Designing an antibody Fv against MhqR

The target is the HTH-type transcriptional regulator MhqR from Bacillota: MAENLSLKAFVVLMKSSKTIQERVKQDIQSYGMKTSEFAILETLFHKGRQTVRQISEAVLINTGSITYVIDKLETKGLLEREHCKEDRRVVYIQITNKGTELMQEIFPKHQQVIEDLFEGVSKEDMRVVIETLKKVGLKA

The starting Fv, numbered sequentially along each chain, is: VH: QVQLQESGPGLVKPSQTLSLTCSFSGFSLDDDYMGVGWIRQPSGKGLEWLAYISYDDEKHYNPSLKSRLTISKDTSKNQVSLKITSVTAADTAVYFCARVDYGIMDYWGQGTLVTVSS VL: DIQMTQSTSSLSASVGDRVTITCRASQRIHSPFAWYQQKPGKAVKLLIYYTSNLYSGVPSRFSGSGSGTDYTLTISSLQQEDFATYFCQQGNYNGSTFGQGTKLEIK

Here is the predicted structure of the unmutated complex.
Amino acid sequence: MAENLSLKAFVVLMKSSKTIQERVKQDIQSYGMKTSEFAILETLFHKGRQTVRQISEAVLINTGSITYVIDKLETKGLLEREHCKEDRRVVYIQITNKGTELMQEIFPKHQQVIEDLFEGVSKEDMRVVIETLKKVGLKA
Amino acid sequence: QVQLQESGPGLVKPSQTLSLTCSFSGFSLDDDYMGVGWIRQPSGKGLEWLAYISYDDEKHYNPSLKSRLTISKDTSKNQVSLKITSVTAADTAVYFCARVDYGIMDYWGQGTLVTVSS
Amino acid sequence: DIQMTQSTSSLSASVGDRVTITCRASQRIHSPFAWYQQKPGKAVKLLIYYTSNLYSGVPSRFSGSGSGTDYTLTISSLQQEDFATYFCQQGNYNGSTFGQGTKLEIK
């Protein structure tokens, strides 16, 4: 059978993703955080207050699991709940000042780790990778 | 080299709708996962944030102006538009658009003056 | 809403001076904090993001600090090109508020 570039591209993508995710996990753990905690704080830090459903969509964690992580972060004083004035059934999650100060410190360090992963890759190649994966991902 | 350029009518009569366009180059909303925001500055006054739109079509408006504002994008043209309905003299200002990346407005246009006058 | 106040609207200084511009939030902020520079007829420029991080291409004489409600921008040795208006800002994708601005003028 002739070489199947689609299968080879899939295998390389999955293996590289696994390696990158382990490095990212190690970085986040160096700040004393779990990946799920970081993902929630990052979402609130950049997007502002969110409902539990909005956070769940952003971090790919189902609503049940995300509530547990939100409770842990609230106990740590890194986020807080706020009821919607117009509809008391709606609860917003908001990052606290303590959480904001933490994220302002650690997010640039994390961003540098991500940039270091792509050291030696040209901007042109990075744009080609983004465009190609976007085409594949949007079709799936 | 990221560039943004505002365009607008210059003069608008009271009660009419003000339409503004931000044309940009050096980045793409969808391809670069960016946002664009609108900020205004009345003469001799500070900056007032108006609206943001992100690559995934999330829209956010200044609560005090929300009922009068509509933001939209045309990704194929690298443009973002803002409409402000029922304008008054209080809407006279220089209007800026800016690129938003990770919550940071890192590149701004030079601004376009809009005067509301009969 | 969180209001940002720059109590000094105008500040006079000479080239070579150390200058500090202050910004106070009405309550502890929950959003990224930044400093911007505005010159007449020019696009606004980002100087400092996330309270203390220098934006790419901004001279190292600029620095930022602060926490809670009190924030400062410092220019360690003022240059001719630094005479401008400076705005503080807190915000994220959900909204932003700016200080009124501090105009830095030649003494």

All structures and outcomes here are computed predictions, and none has been tested by experiment.

Q: Step 1 makes the replacement VL H30→T, where histidine rests against target Q94 and T96. Does this compromise predicted recognition of the target?

A: Yes, severely. No reliable binding pose emerges, so the threonine's contacts are unknown. In this setting, the smaller side chain may not make up for the lost ring.

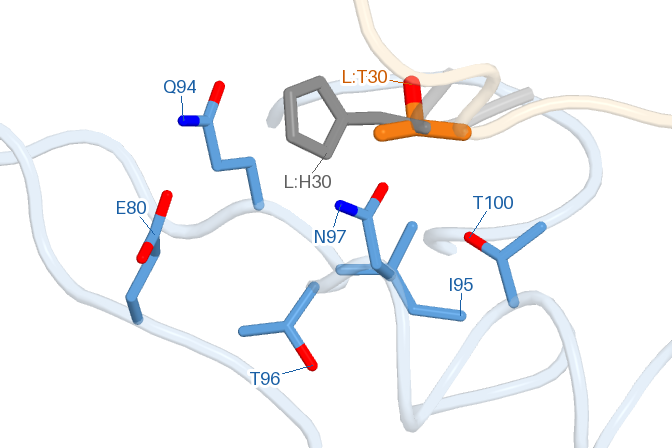
VL H30→T near target Q94, T96 and N97, with the old side chain gray, the new one orange and target residues blue. Each close-up shows one of several predicted models, with close polar atoms joined by dashes; a bond that most other predictions lack is treated as absent in the text.

Q: VL F33 hydrogen-bonds to target Q104 through its backbone. In step 2, is the VL F33→L variant likely to gain or lose affinity?

A: It is predicted to lose a great deal, and the complex cannot be modelled with confidence. Leucine has the same backbone groups, so the original contact does not explain the loss.

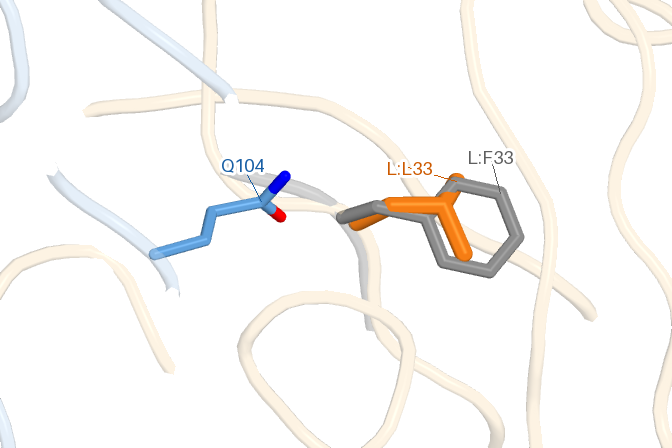
VL F33→L beside target Q104.

Q: Step 3 tries VL N94→Q, where asparagine only grazes target K47, G48 and R49. Is predicted binding weaker or stronger?

A: Stronger, and this becomes the running best. Glutamine hydrogen-bonds to the backbone of target K47 and R49 and lies against K47 and G48. Its extra methylene probably brings the amide within reach of the target's main chain.

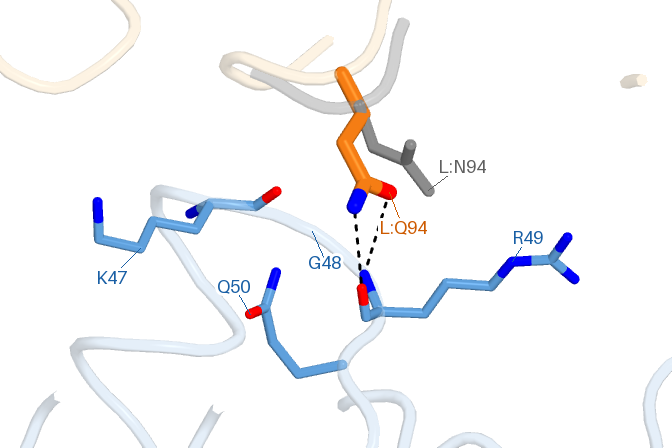
VL N94→Q with target K47, G48, R49 and Q50.

Q: Step 4 combines VL P32→L and VL N53→R. The proline sits against target F45, and the asparagine against target P108. Is the variant predicted to improve on the running best?

A: No, it is a large step backward. The pose shifts, leaving VL L32 skimming target Y31, E105, I106 and K109, while VL R53 meets target E101 and hydrogen-bonds to Q104. VH D32 and VH E58 lose their salt bridges to target R127 and K47, and VH Y102 leaves target F107. Either larger side chain might be incompatible with the original fit.

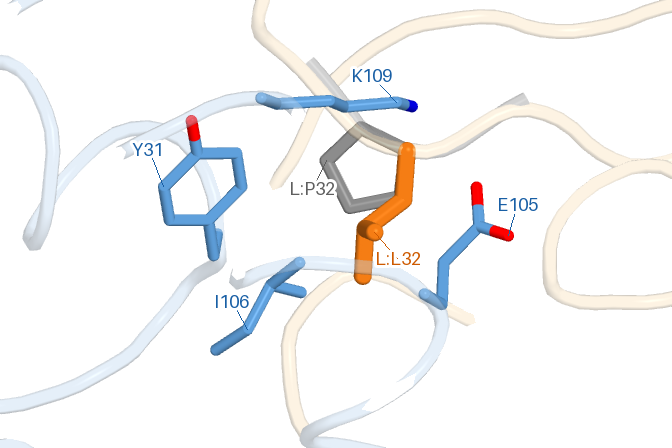
VL P32→L with target Y31, E105, I106 and K109, the old binder laid onto the new pose.

Q: The backbone of VL I29 hydrogen-bonds to target N97. Does VL I29→L, in step 5, compromise predicted recognition?

A: Yes, badly, and no dependable pose is found. Since the bond comes from the backbone, isoleucine's side chain may matter indirectly, by shaping CDR-L1.

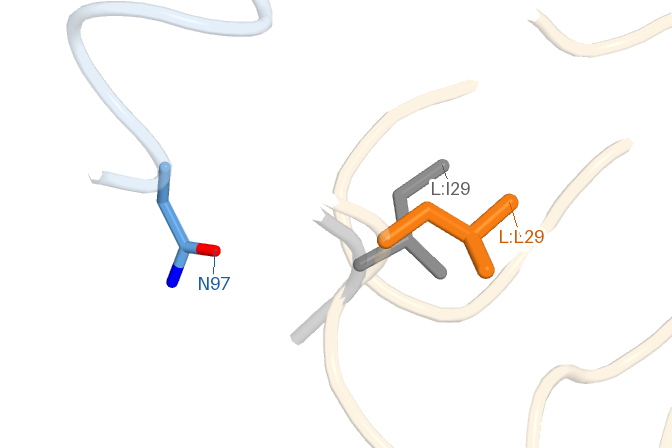
VL I29→L beside target N97.

Q: Step 6 pairs VL F33→L with VL T51→V. Both old residues hydrogen-bond to target Q104, the phenylalanine through its backbone. Is the variant likely to gain or lose affinity?

A: Likely neither; predicted affinity holds, and the pair is not kept. VL L33 retains the backbone bond, while valine, lacking a hydroxyl, only brushes target Q104. Leucine is tolerated here, unlike in step 2, perhaps because of VL V51 or the added contacts of VL Q94.

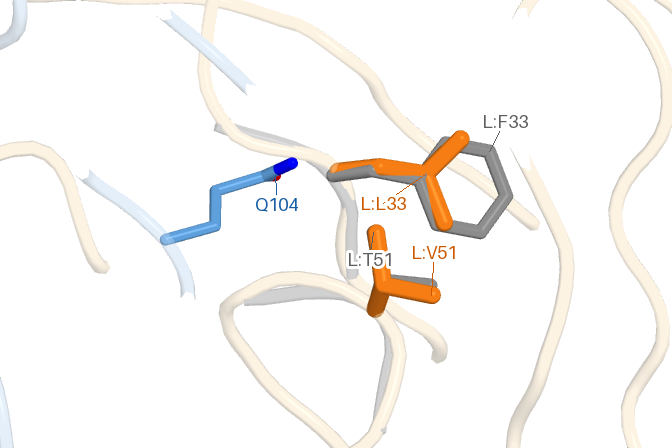
VL F33→L and VL T51→V around target Q104.

Q: Step 7 makes VL Q94→D, replacing the glutamine that bonds to the backbone of target K47 and R49. Is modelled binding weaker or stronger?

A: Much weaker. Aspartate hardly reaches target K47 and G48. It is shorter and its charged side chain cannot donate a hydrogen bond, which probably outweighs any attraction to the nearby basic residues.

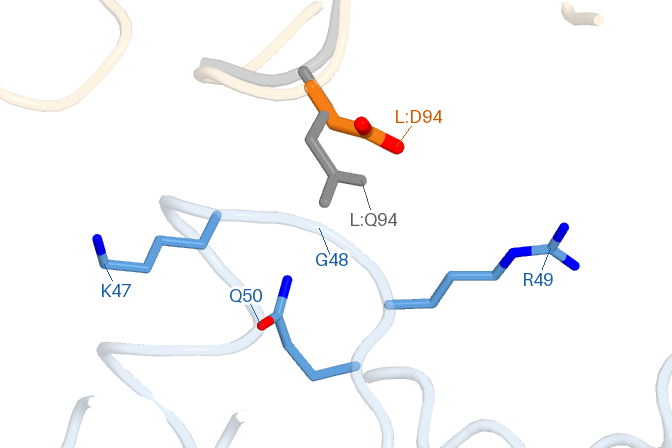
VL Q94→D with target K47, G48, R49 and Q50.

Q: Step 8 joins VH Y102→W with VL Y50→L. VH Y102 contacts target H46 and F107, while VL Y50 nestles among target F45, Q104, F107 and P108 and hydrogen-bonds to H46. Is this predicted to be an improvement?

A: No, it is a major setback, with no trustworthy pose. Losing the ring and hydroxyl of VL Y50 is a plausible cause, but crowding by tryptophan cannot be excluded.

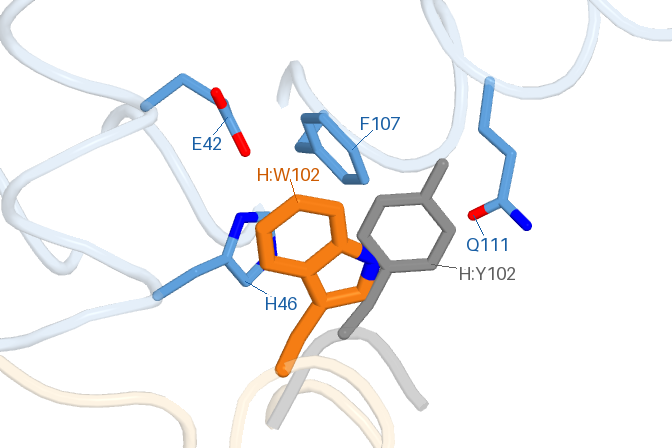
VH Y102→W with target E42, H46, F107 and Q111, the variant laid onto the earlier design's pose.

Q: Step 9 makes VL S31→A and VL T51→V. The serine lightly contacts target T100 and Q104, and the threonine hydrogen-bonds to Q104. Does the pair compromise predicted recognition?

A: No, predicted recognition improves, and both replacements join VL Q94 in the running best. Alanine keeps the same faint contacts, and valine gives up the hydrogen bond for a glancing touch. These contacts do not explain the gain, and neither replacement can be credited alone.

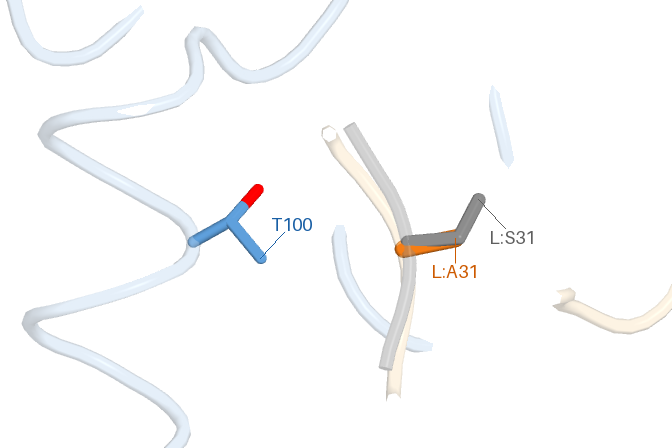
VL S31→A beside target T100.

Q: Step 10 applies VL I29→L to the new running best, where isoleucine still makes its backbone bond to target N97. Is affinity likely to rise or fall?

A: It is predicted to fall sharply. Leucine makes only marginal contact with target N97 and T100. VL H30 slides from target Q94 and I95 to T96, and VH Y102 loses its backbone bond to target H46. Target K47 gains a hydrogen bond from VH Y55 and a salt bridge from VH D56, apparently too little to offset a disturbed CDR-L1.

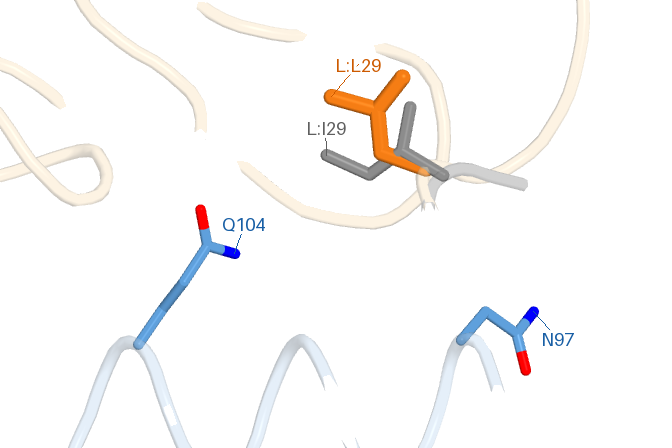
VL I29→L with target N97 and Q104.

Q: Step 11 tries VL I29→K at that same backbone contact with target N97. Weaker or stronger, as predicted?

A: Far weaker. Lysine scarcely meets target N97 and the bond is lost, although VL H30 gains contact with target T96 and a hydrogen bond to the N97 backbone. A flexible, charged side chain probably cannot support the loop as beta-branched isoleucine does.

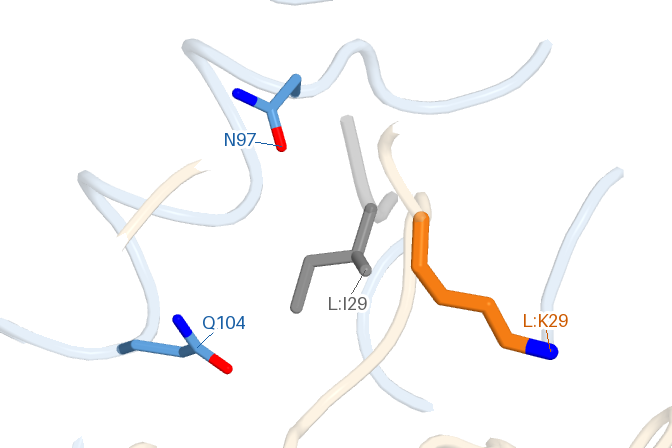
VL I29→K with target N97 and Q104.

Q: Step 12 combines VL I29→L, at the backbone bond to target N97, with VL N53→T, at the contact with target P108. Is the variant expected to improve on the running best?

A: No, it falls far behind, and its placement on the target is uncertain. VL I29→L is already damaging alone, so it could account for the result, leaving the threonine's effect unknown.

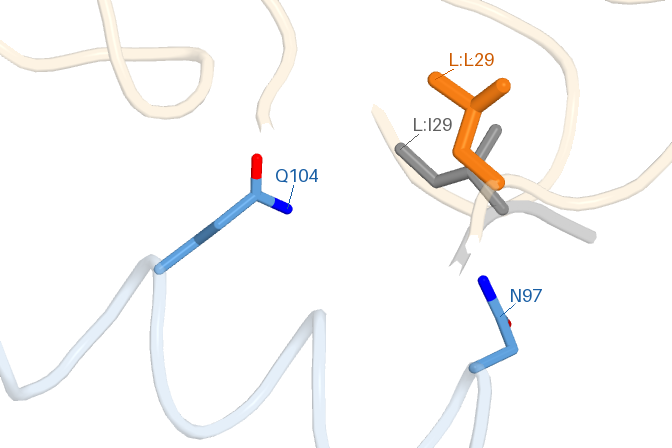
VL I29→L near target N97 and Q104.

Q: Step 13 makes VL A31→N and VL N92→E. The alanine grazes target T100 and Q104, and VL N92 lies against target K47 and G48. Is predicted recognition compromised?

A: Yes, heavily, and no convincing complex is modelled. Extra bulk at VL 31 or a longer, charged side chain at VL 92 could be responsible, but this step cannot separate them.

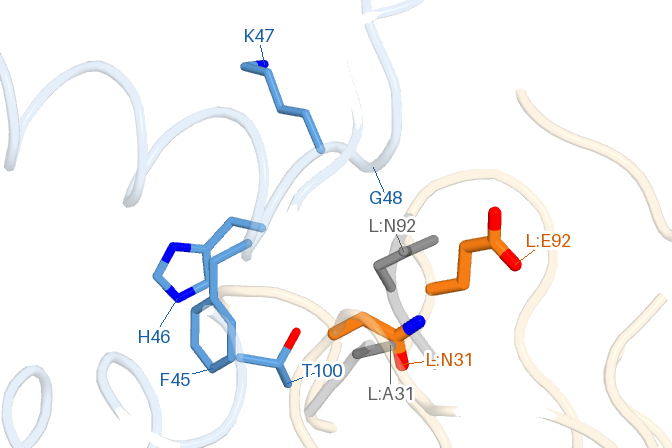
VL N92→E and VL A31→N with target F45, H46, K47, G48 and T100.

Q: VH D31 forms a salt bridge with target K134. In step 14, is VH D31→E likely to gain or lose affinity?

A: Likely neither; affinity is expected to hold, and the running best stays. Glutamate loses the bridge and just brushes target I130. Elsewhere, VL H30 gains contact with target T96 and VL N92 leaves target G48. The bridge seems dispensable, perhaps because water competes for its charges.

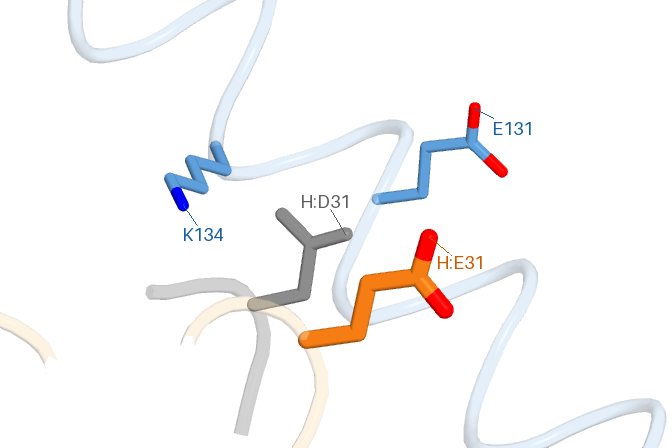
VH D31→E with target E131 and K134.

Q: Step 15 makes VH Y102→A. The tyrosine leans on target H46 and F107, and its backbone hydrogen-bonds to H46. Is computed binding weaker or stronger?

A: Neither, and the replacement is not carried forward. Alanine keeps the bond and the contact with target H46 but no longer reaches F107, and VL N92 loses touch with target G48. The ring appears to add little.

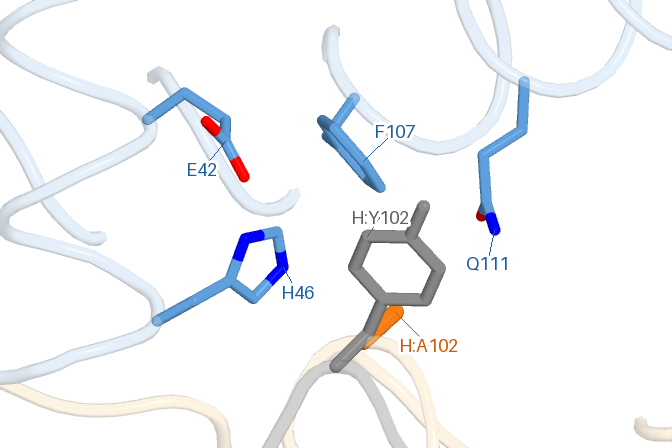
VH Y102→A with target E42, H46, F107 and Q111.

Q: Step 16 pairs VL H30→T with VL N53→V. The histidine now rests on target Q94 and I95, and the asparagine on target P108. Is this predicted to improve on the running best?

A: No, it is roughly equal and is not adopted. Threonine settles against target T96, and valine keeps the P108 contact. VH D30 gains a backbone bond to target K134, while VH Y102 loses its own to target H46 and VL N92 leaves target G48. The contrast with step 1 suggests that VL V53 or the replacements already adopted make threonine tolerable.

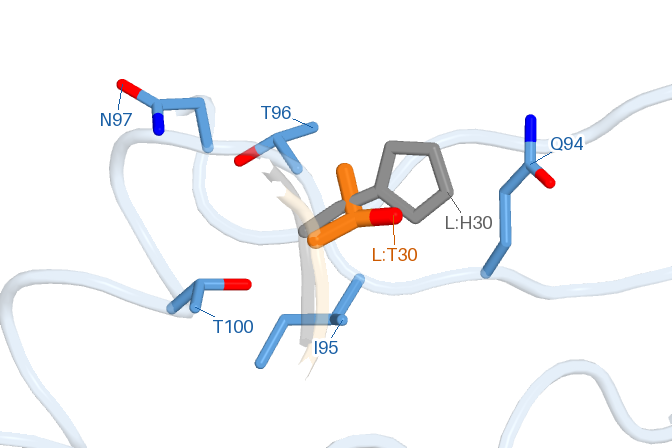
VL H30→T with target Q94, I95, T96 and N97.

Q: Step 17 tries VL Q94→D with VL A31 and V51 in place. The glutamine still bonds to the backbone of target K47 and R49 and lies against K47 and G48. Does this compromise predicted recognition?

A: Yes, greatly, and no reliable pose remains. As in step 7, a short carboxylate seems a poor substitute for the longer, neutral amide.

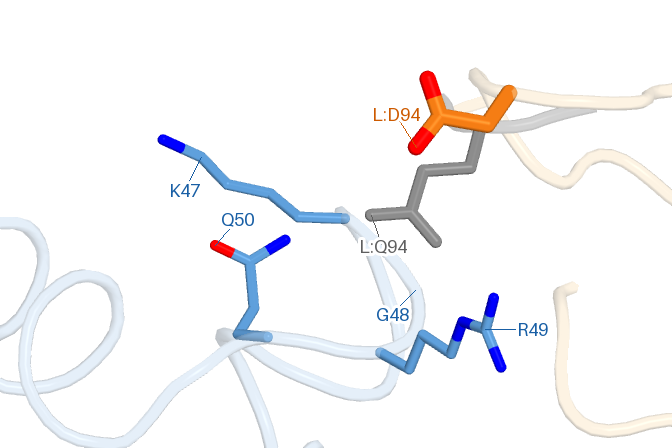
VL Q94→D near target K47, G48, R49 and Q50.

The overall best design comes from step 9 and carries VL S31→A, T51→V and N94→Q. It is predicted to be far better than the start, with a confidently modelled interface, and its sequence is: VH: QVQLQESGPGLVKPSQTLSLTCSFSGFSLDDDYMGVGWIRQPSGKGLEWLAYISYDDEKHYNPSLKSRLTISKDTSKNQVSLKITSVTAADTAVYFCARVDYGIMDYWGQGTLVTVSS VL: DIQMTQSTSSLSASVGDRVTITCRASQRIHAPFAWYQQKPGKAVKLLIYYVSNLYSGVPSRFSGSGSGTDYTLTISSLQQEDFATYFCQQGNYQGSTFGQGTKLEIK

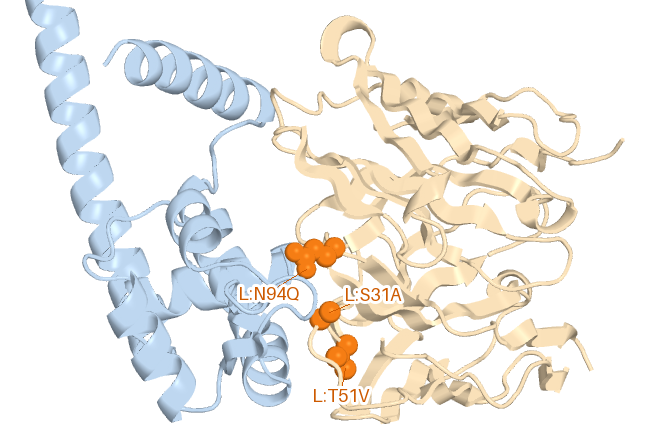
The whole final complex, with the target pale blue, the binder pale orange and side chains that differ from the start as orange spheres.

The predictions favor an interface carried mainly by VL. Along target H46 to R49, they favor glutamine at VL 94, long enough to hydrogen-bond to the target backbone, beside VL N92 and Y93. At target N97, they favor isoleucine at VL 29, probably for loop shape, next to the hydrogen-bonding VL R28. VL P32 against target F45, and the aromatic VL Y50 among target F45, H46, Q104, F107 and P108, look worth keeping, though each is changed only in a pair. Small, nonpolar alanine and valine are favored together at VL 31 and 51.

The predictions are more permissive in VH, where the D31 salt bridge or the Y102 ring can go with little effect. They disfavor aspartate at VL 94 and leucine or lysine at VL 29. Threonine at VL 30 and leucine at VL 33 are risky, each being tolerated only alongside other replacements.